The target is DUF4911 domain-containing protein, from Deltaproteobacteria bacterium.

Target sequence: MRETVTVHVRIPRREIAYFNFLLESYEGLASVSTLDPKEGVLELQVPPELMGELEAFLSGLREEIPLELLEVEPPQAP

Starting binder, an 82-residue minibinder: MTRRERYERLLSEYAAALGRLERSKVRLPRNGRPFLAGLRAAGASPEAVEQTRRRIEEHFRRMVRTSRRWLARQARAVARAA

The two are predicted to dock like this:
């Protein structure tokens, strides 16, 4: 993945492993990194073309766990 | 490769990945057994592990259908723009 949109979310700390597992199961949708494990802040990298699908994933997941969308950063050239 | 060609390739690859996930609906996704084994190793009871397995299965049952609908909408949008 060369060009991506950066998305930051906050979830309960105890759900980080579950969130990562679920997202990684959708091969090619997005990558995930834990930015702040104590605060439950994750960084997602998604192809711009799949942003709509990521939004659907996050919206559906909100039914299972509290999820706060913190920031969306447009793609940047390296 | 043009932006449209890149877009179509990404959609095709995601559709293939979703198909593999959908075919695993009788079982967990490929990474599900290691994830559940990790919970067990960390001290989760067998009952908690089973509850988590059911939660995972419910999630994918719901979301695979939704993702298929989204992909179909994207394919139609691309065809109409041509």
């Amino acid at each position: 993945m060369r060009e991506t949109v950066t998305v930051h979310v906050r979830i309960p700390r105890r759900e980080i492993a579950y969130f990562n597992f679920l997202l990684e199961s959708y091969e090619g949708l997005a990558s995930v990194s834990t930015l702040d494990p104590k605060e439950g802040v994750l960084e997602l990298q998604v192809p711009p073309e799949l942003m709509g699908e990521l939004e659907a994933f996050l919206s559906g997941l909100r039914e299972e766990i509290p999820l706060e969308l913190l920031e969306v950063e447009p793609p940047q050239a390296p | 490769m043009t932006r449209r060609e890149r877009y179509e390739r990404l959609l095709s690859e995601y559709a293939a990945a979703l198909g593999r996930l959908e075919r695993s609906k009788v079982r967990l996704p490929r990474n599900g057994r290691p994830f559940l084994a990790g919970l067990r190793a960390a001290g989760a009871s067998p009952e908690a592990v089973e509850q988590t397995r059911r939660r995972i299965e419910e999630h994918f049952r719901r979301m695979v259908r939704t993702s298929r609908r989204w992909l179909a909408r994207q394919a139609r949008a691309v065809a109409r723009a041509a």

Every structure and outcome here is computed, taken from predicted models judged at the binding interface, and none has been measured.

## Trial 1: Ile56Lys

Would you be able to tell me whether Ile56Lys, in the binder's helix 2, damages the interface between this binder and the target?

Result: Yes, binding likely suffers, by a plain margin, and the starting design remains the reference. The binder's Ile56 packs against the target's Phe21. With Lys56 the model settles on no trustworthy placement, so its new contacts can't be read. A likely reason is that a charged side chain is a poor partner for an aromatic ring that had a greasy one.

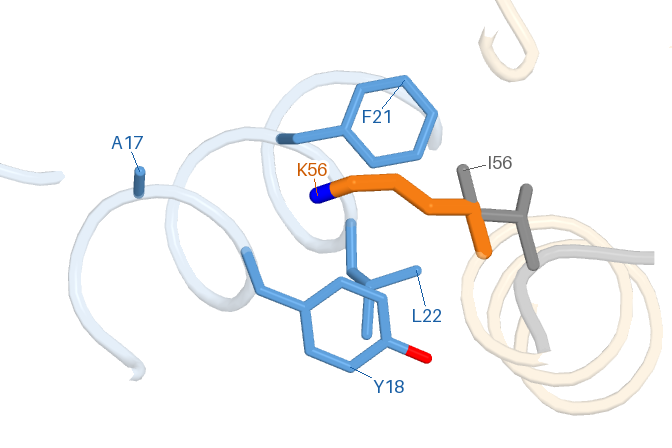
Ile56Lys, with the old side chain in gray, the new one in orange and target residues Ala17, Tyr18, Phe21 and Leu22 in blue, the variant laid onto the earlier design's pose. The close-ups each come from a single predicted structure, whose polar contacts are dashed; the text follows the consensus of the predictions, so the two can differ.

## Trial 2: Tyr7Phe + Gly32His + Phe35Met

Would Tyr7Phe + Gly32His + Phe35Met, all in helix 1, make the binder better?

Result: Probably not; it looks plainly worse, and the reference stands. In the reference, Tyr7 lies against the target's Glu49, Gly32 only grazes Phe21, and Phe35 packs on Ala17, Tyr18 and Phe21. None of the three replacements is placed with confidence. Phe35 has the most contact to lose, and giving up its aromatic ring may hurt, but the trial can't separate the three substitutions.

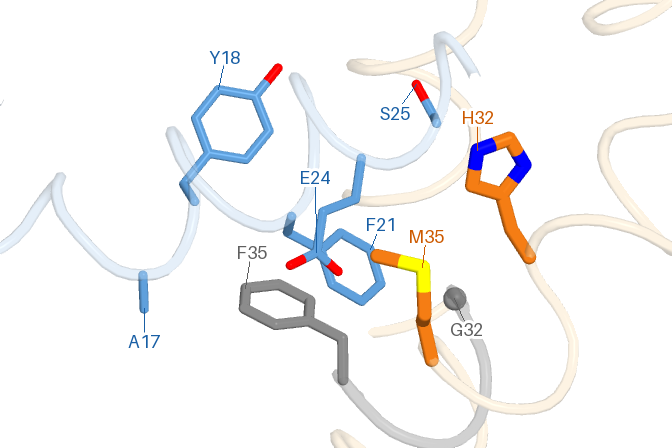
Phe35Met and Gly32His, with target residues Ala17, Tyr18, Phe21, Glu24 and Ser25.

## Trial 3: Leu21Phe

Would swapping the reference for the Leu21Phe variant, changed in helix 1, improve our hit against the target?

Result: No, it's a lateral change by prediction, and the reference is kept. The binder's Leu21 packs on the target's Tyr26; the new Phe21 holds no steady contact. Elsewhere, Asn31 gains packing on Ser25 and Thr66 on Ala56, while Tyr7 loses Glu49, Tyr14 loses Leu29 and Arg20 loses its salt bridge with Glu27. Gains and losses may roughly cancel.

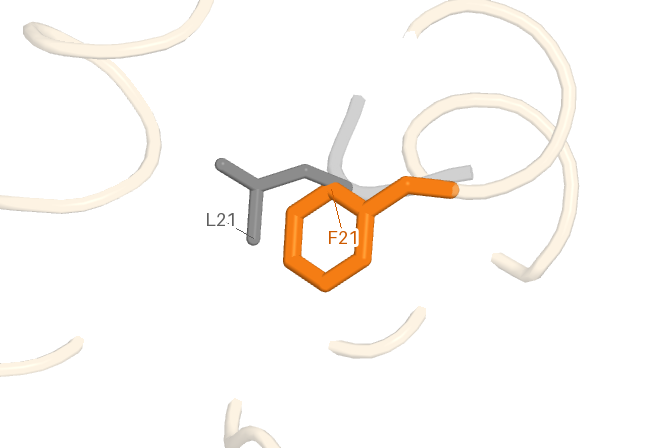
Leu21Phe, with the old binder laid onto the new pose and no target residue close enough to be drawn.

## Trial 4: Pro34Glu

I only have budget for variants that improve binding. Does Pro34Glu, in helix 1, qualify?

Result: It qualifies; predicted binding goes up by a large margin, and this variant becomes the reference. Neither Pro34 nor Glu34 steadily touches the target, so the benefit is indirect. The whole pose shifts: Arg20 now forms a salt bridge with Glu53, Arg23 forms one with Glu27, and Arg27 packs on Ser25. Tyr7 and Leu10 leave Glu49, and Tyr14 leaves Leu29. The new pairings of opposite charges may explain part of the gain.

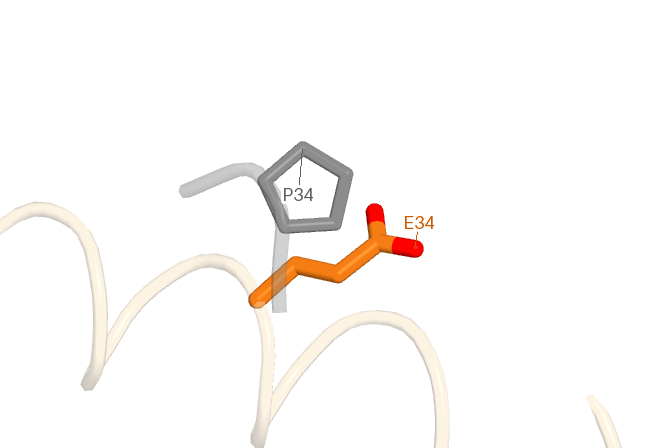
Pro34Glu, with no target residue close enough to be drawn.

## Trial 5: Pro29Lys

Does Pro29Lys, also in helix 1, improve complementarity at the interface with the target?

Result: Yes, predicted binding improves, again by a large margin, and the variant is carried forward as the reference. In the reference just set, Pro29 has no steady target contact, and Lys29 has none either. Nearby, Leu21 and Leu28 come to rest on the target's Tyr26, and Ser24 hydrogen-bonds to the backbone of Glu27; Ile56 gives up Tyr18. Proline fits poorly inside a helix, so removing it may help helix 1 present its neighbors.

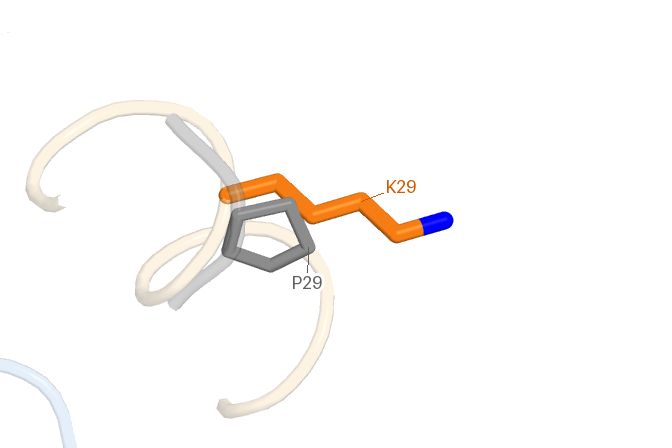
Pro29Lys, with no target residue close enough to be drawn.

## Trial 6: Arg27Tyr

Would you be able to tell me whether Arg27Tyr, in helix 1, damages the interface between this binder and the target?

Result: No, binding likely holds, though without a gain, so the reference doesn't change. Arg27 hydrogen-bonds to the backbone of Glu24 and packs on Ser25 and Glu27. Tyr27 loses the hydrogen bond but keeps both packing contacts, which may be enough. Ser24 gains a hydrogen bond to the backbone of Ser25, while Leu21, Ser24 and Leu28 all lose their packing on Tyr26.

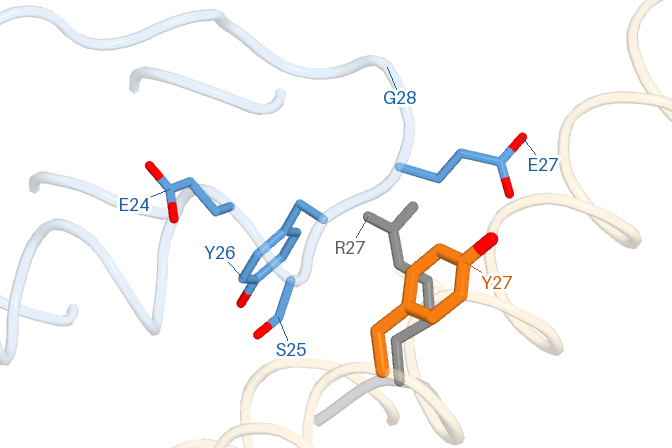
Arg27Tyr, with target residues Glu24, Ser25, Tyr26, Glu27 and Gly28.

## Trial 7: Leu21Phe

Now that the reference has changed, would Leu21Phe make the binder better?

Result: Probably not; it looks unchanged, and the reference stays. As before, Leu21 packs on the target's Tyr26 and the binder's new Phe21 finds no steady partner. Ser24 and Leu28 also leave Tyr26, and Thr52 leaves Tyr18, while Ser24 picks up a hydrogen bond to the backbone of Ser25. The packing on Tyr26 from this stretch of helix 1 seems to count for little.

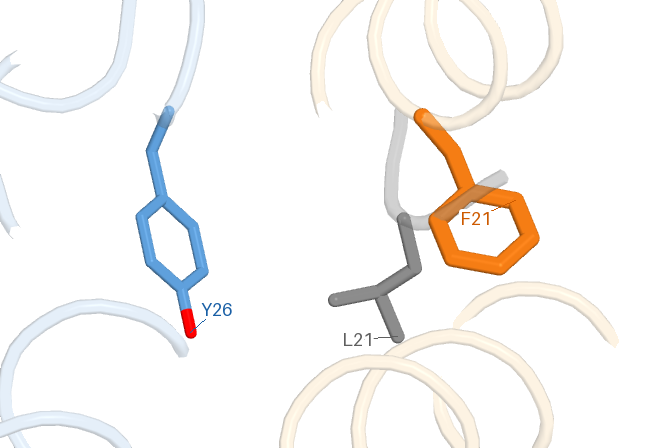
Leu21Phe in the newer reference, with target residue Tyr26.

## Trial 8: Leu11Ala

Would swapping the reference for the Leu11Ala variant, changed in helix 1, improve our hit against the target?

Result: No, it's a lateral change in the predictions, so the reference is retained. Leu11 has no steady contact with the target, and neither does Ala11. Trimming a side chain that doesn't meet the target leaves the interface little to lose.

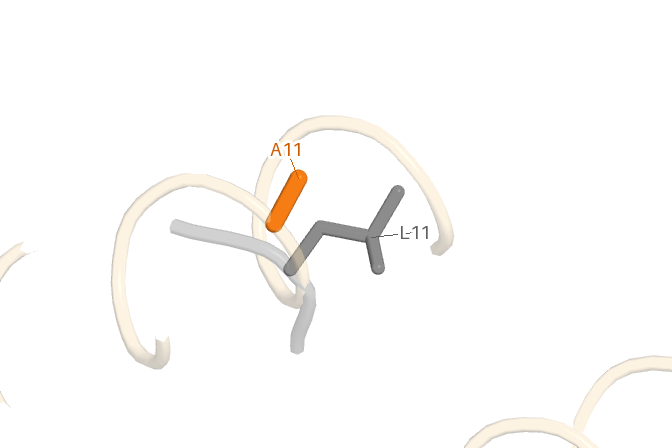
Leu11Ala, with no target residue close enough to be drawn.

## Trial 9: Arg55Ile

I only have budget for variants that improve binding. Does Arg55Ile, in helix 2, qualify?

Result: It doesn't; predicted binding goes down by a large margin, and the reference holds its place. Arg55 makes salt bridges with the target's Glu15 and Glu64 and packs on Tyr18 and Glu64. Ile55 merely brushes Tyr18 and Glu64. New contacts from His59 to Glu64 and Arg62 to Glu63 don't make up for it, and Leu21, Leu28 and Thr52 lose packing. An uncharged side chain can't pair with two acidic residues, which is the likeliest cause.

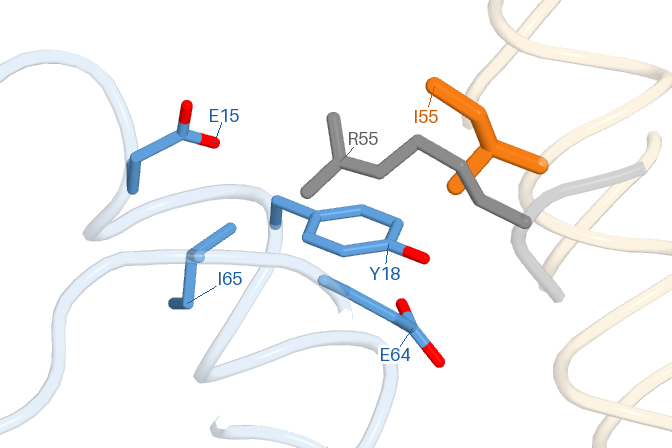
Arg55Ile, with target residues Glu15, Tyr18, Glu64 and Ile65.

## Trial 10: Ala17Gln + Leu28Gln + Ile56Phe

Does Ala17Gln + Leu28Gln + Ile56Phe, two changes in helix 1 and one in helix 2, improve complementarity at the interface with the target?

Result: No, predicted binding worsens by a large margin, and the reference survives. Ala17 only grazes the target's Glu53, and Gln17 has no steady contact. Leu28 packs on Ser25 and Tyr26; Gln28 keeps only Ser25. Phe56 actually touches more than Ile56 did, adding Tyr18 and Leu22 to Phe21. Arg55 gains a hydrogen bond from its backbone to Tyr18, but Asn31 loses both its packing on Phe21 and its hydrogen bond to Ser25. That loss may matter, though the culprit among the three can't be named.

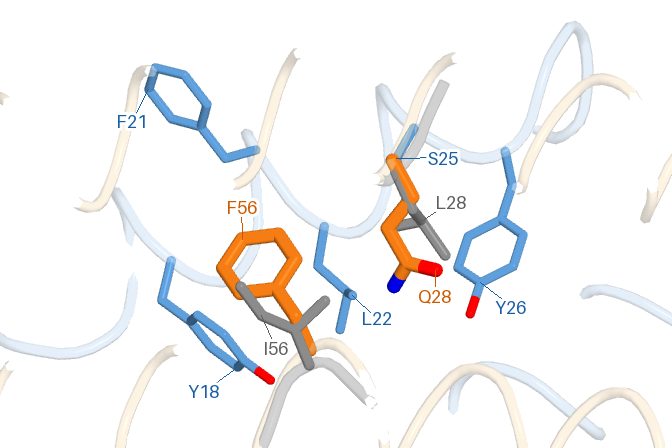
Ile56Phe and Leu28Gln, with target residues Tyr18, Phe21, Leu22, Ser25 and Tyr26.

## Trial 11: Gly32Met + Arg62Asn + Ser67Tyr

Would you be able to tell me whether Gly32Met + Arg62Asn + Ser67Tyr, the first in helix 1 and the others in helix 2, damages the interface between this binder and the target?

Result: Yes, binding likely suffers, by a plain margin, and the reference is unchanged. Two newcomers gain contact: Met32 packs on Phe21, and Tyr67 on Glu53. Arg62, however, had a salt bridge with Glu64, a hydrogen bond to the backbone of Gly60, and packing on Gly60 and Glu63; Asn62 scarcely meets Glu63. Elsewhere, Ile56 gains Tyr18, while Leu21 and Leu28 lose Tyr26 and Phe35 loses Ala17. The lost positive charge at 62 is a plausible cause, not a proven one.

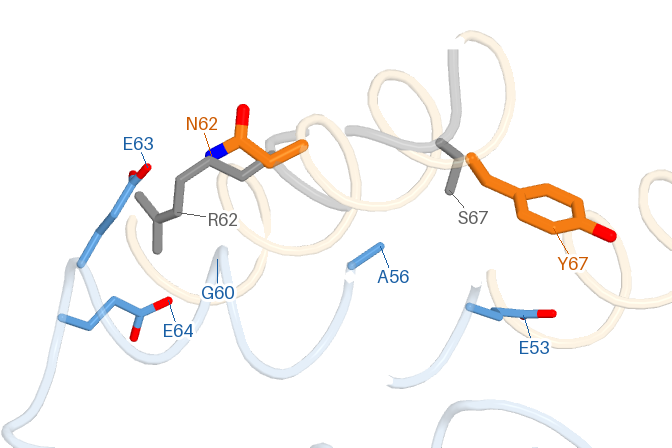
Arg62Asn and Ser67Tyr, with target residues Glu53, Ala56, Gly60, Glu63 and Glu64.

## Trial 12: Asn31His + Arg55Gln + His59Phe

Would Asn31His + Arg55Gln + His59Phe, one change in helix 1 and two in helix 2, make the binder better?

Result: Probably not; it looks far worse, and the reference remains. Asn31 packs on Phe21 and hydrogen-bonds to Ser25. Arg55 pairs with Glu15 and Glu64. His59 packs on Leu22, Tyr26, Phe57, Gly60 and Leu61, with hydrogen bonds to Tyr26 and the backbone of Phe57. No replacement is placed reliably. Losing the charge at 55 probably contributes, since Arg55Ile alone also fares far worse, but the other two shares are unknown.

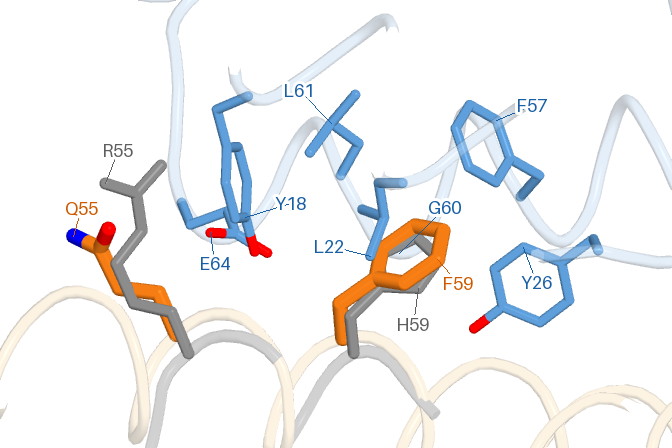
His59Phe and Arg55Gln, with target residues Tyr18, Leu22, Tyr26, Phe57, Gly60, Leu61 and Glu64, the variant laid onto the earlier design's pose.

## Trial 13: Arg27His

Would swapping the reference for the Arg27His variant, changed in helix 1, improve our hit against the target?

Result: No, it's a lateral change by prediction, and the reference stays put. Arg27's hydrogen bond to the backbone of Glu24 and its packing on Glu27 disappear, leaving His27 packed on Ser25 alone. As with Arg27Tyr, the position appears tolerant of losing the arginine.

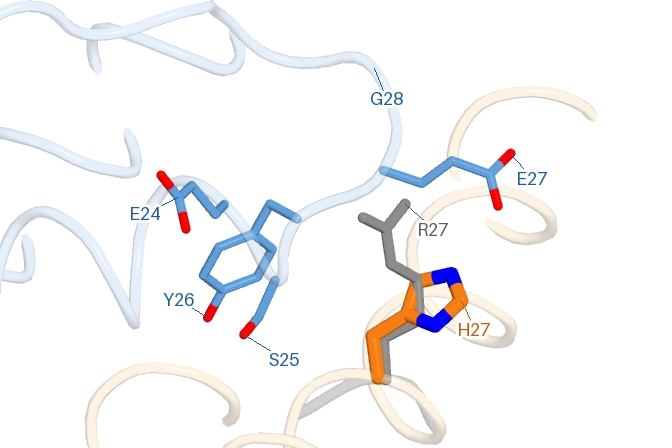
Arg27His, with target residues Glu24, Ser25, Tyr26, Glu27 and Gly28.

## Trial 14: Arg62Lys

I only have budget for variants that improve binding. Does Arg62Lys, in helix 2, qualify?

Result: It doesn't; predicted binding is flat, and the reference is kept. Arg62 has its salt bridge with Glu64, its hydrogen bond to the backbone of Gly60, and packing on Gly60 and Glu63. Lys62 drops the Gly60 contacts and pairs with Glu63 instead of Glu64. Keeping a positive charge among acidic neighbors may be what preserves the result.

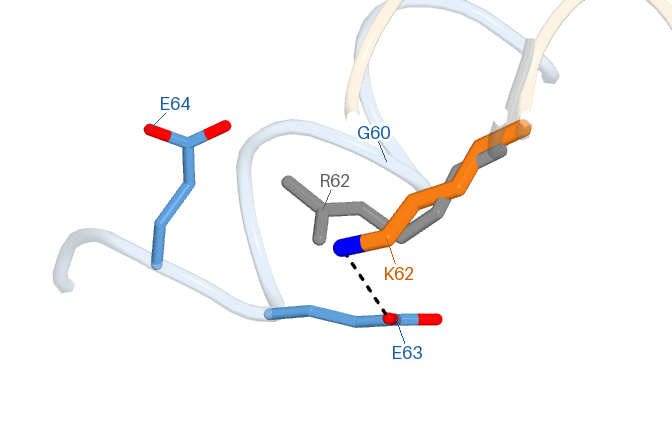
Arg62Lys, with target residues Gly60, Glu63 and Glu64.

## Trial 15: Asn31Tyr

Does Asn31Tyr, in helix 1, improve complementarity at the interface with the target?

Result: No, predicted binding is unchanged, so the reference stands. Asn31 packs on Phe21 and hydrogen-bonds to Ser25. Tyr31 gives up that hydrogen bond but packs on Phe21, Glu24 and Ser25. Leu21, Ser24 and Leu28 lose their packing on Tyr26. The larger aromatic surface may offset what is lost.

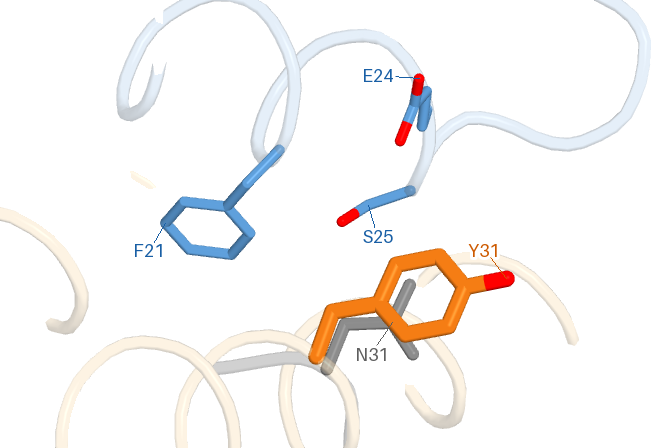
Asn31Tyr, with target residues Phe21, Glu24 and Ser25.

## Trial 16: Ala15Glu + Ala44Glu + Ala48Gly

Would you be able to tell me whether Ala15Glu + Ala44Glu + Ala48Gly, in helix 1, the loop and helix 2 respectively, damages the interface between this binder and the target?

Result: No, binding likely holds, but nothing is gained and the reference carries on. None of the three positions has steady target contact before or after. Arg27 loses its packing on Ser25, and Leu28 its packing on Tyr26, with no visible cost. Positions away from the target plausibly have little say.

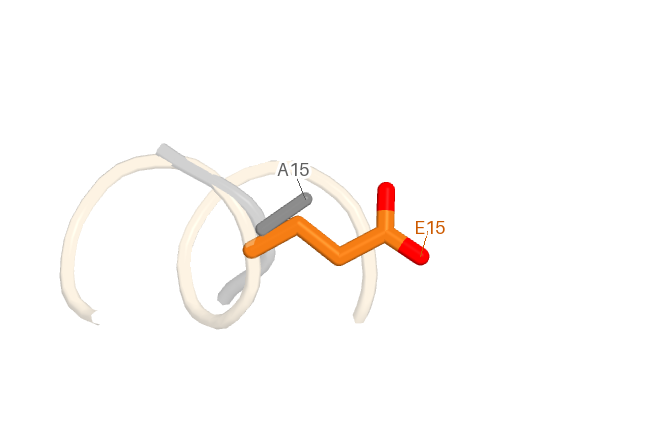
Ala15Glu, with no target residue close enough to be drawn.

## Trial 17: Leu18Lys + Leu21Phe + Trp70Arg

Would Leu18Lys + Leu21Phe + Trp70Arg, two changes in helix 1 and one in helix 2, make the binder better?

Result: Probably, yes, by a plain margin, and the variant becomes the reference. Leu18 and Lys18 both lack steady target contact. Leu21 leaves Tyr26, as in its solo trials. Trp70 has no steady contact in the reference, whereas Arg70 packs on Glu53 and forms a salt bridge with it. Arg20 also gains packing on Glu27, while Ser24 and Leu28 leave Tyr26 and Thr52 leaves Tyr18. The new charge pair at Glu53 is the most visible candidate for the gain; Leu21Phe alone was neutral, and Leu18Lys was never tested alone.

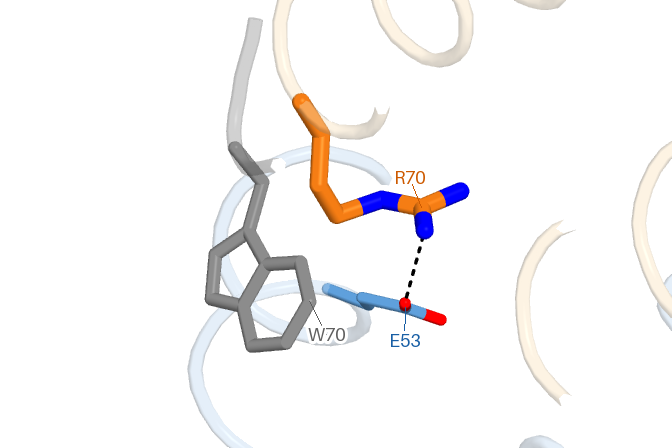
Trp70Arg, with target residue Glu53, the old binder laid onto the new pose.

## Trial 18: Glu13Arg + Gln51Arg + Glu58Arg

Would swapping the reference for the Glu13Arg + Gln51Arg + Glu58Arg variant, changed once in helix 1 and twice in helix 2, improve our hit against the target?

Result: No, it's a lateral change in the predictions, and the reference is retained. None of these positions steadily touches the target, before or after. Added positive charge seems to bring little when it finds no acidic partner.

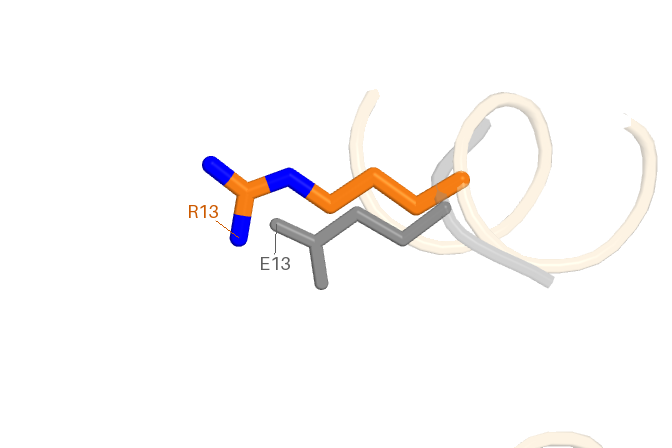
Glu13Arg, with no target residue close enough to be drawn.

## Trial 19: Arg27Leu

I only have budget for variants that improve binding. Does Arg27Leu, in helix 1, qualify?

Result: It doesn't; predicted binding is flat, and the reference is unchanged. Arg27 packs on Ser25 and Glu27, and Leu27 packs on the same two residues, while Arg20 gains contact with Leu50. Tyrosine, histidine and leucine have now all proved neutral here, so the position seems to need no particular chemistry.

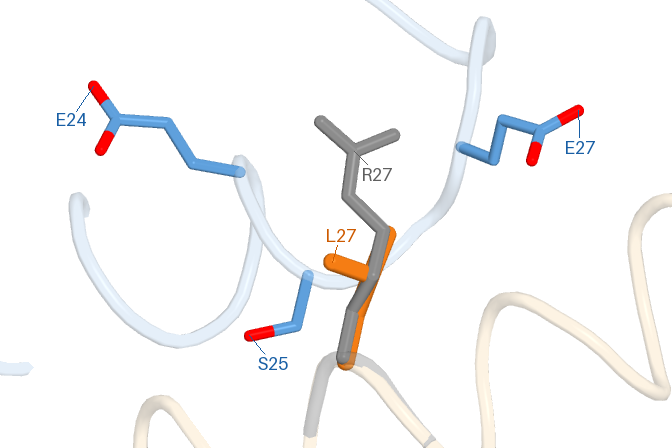
Arg27Leu, with target residues Glu24, Ser25 and Glu27.

## The best design

The overall best is the variant from trial 17, predicted to be far better than the start. It carries Leu18Lys, Leu21Phe, Pro29Lys, Pro34Glu and Trp70Arg.

Final binder sequence: MTRRERYERLLSEYAAAKGRFERSKVRLKRNGREFLAGLRAAGASPEAVEQTRRRIEEHFRRMVRTSRRRLARQARAVARAA

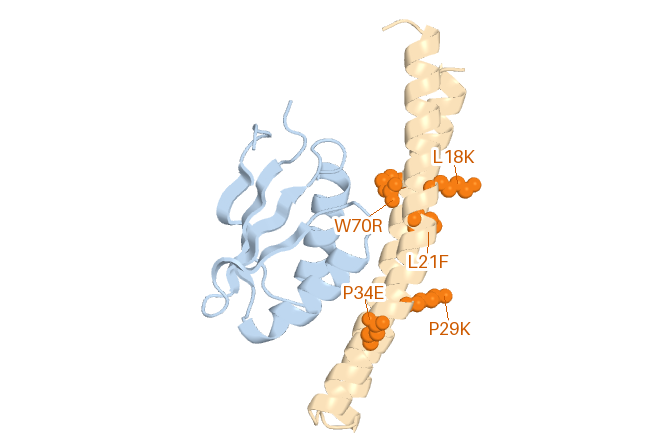
The whole final complex, with the target in pale blue, the binder in pale orange and the side chains that differ from the start as orange spheres.

## What this target wants from a binder

The predictions favor a binder that combines a greasy center with positive charge around it. At the center is the target's Phe21, met by the binder's Leu28, Asn31, Phe35 and Ile56. Position 56 should stay uncharged, since lysine alone weakens the prediction. Phe35 and Leu28 look worth keeping, though they were changed only in groups. Asn31 can become tyrosine at no predicted cost.

Around that center, acidic residues call for positive partners. Arg55, facing Glu15 and Glu64, is the clearest case: isoleucine there is predicted to be far worse. Position 62 accepts arginine or lysine, while asparagine appeared only in a losing group. Arg23 pairs with Glu27, and Arg70 with Glu53, the latter with its benefit not isolated. His59, which meets Leu22, Tyr26 and Phe57, is best left alone until tested singly.

Prolines at 29 and 34 in helix 1 are best avoided: replacing each gave a large predicted gain without new contact at the site itself. Positions 11 and 27 tolerate change, so effort there is expected to return little.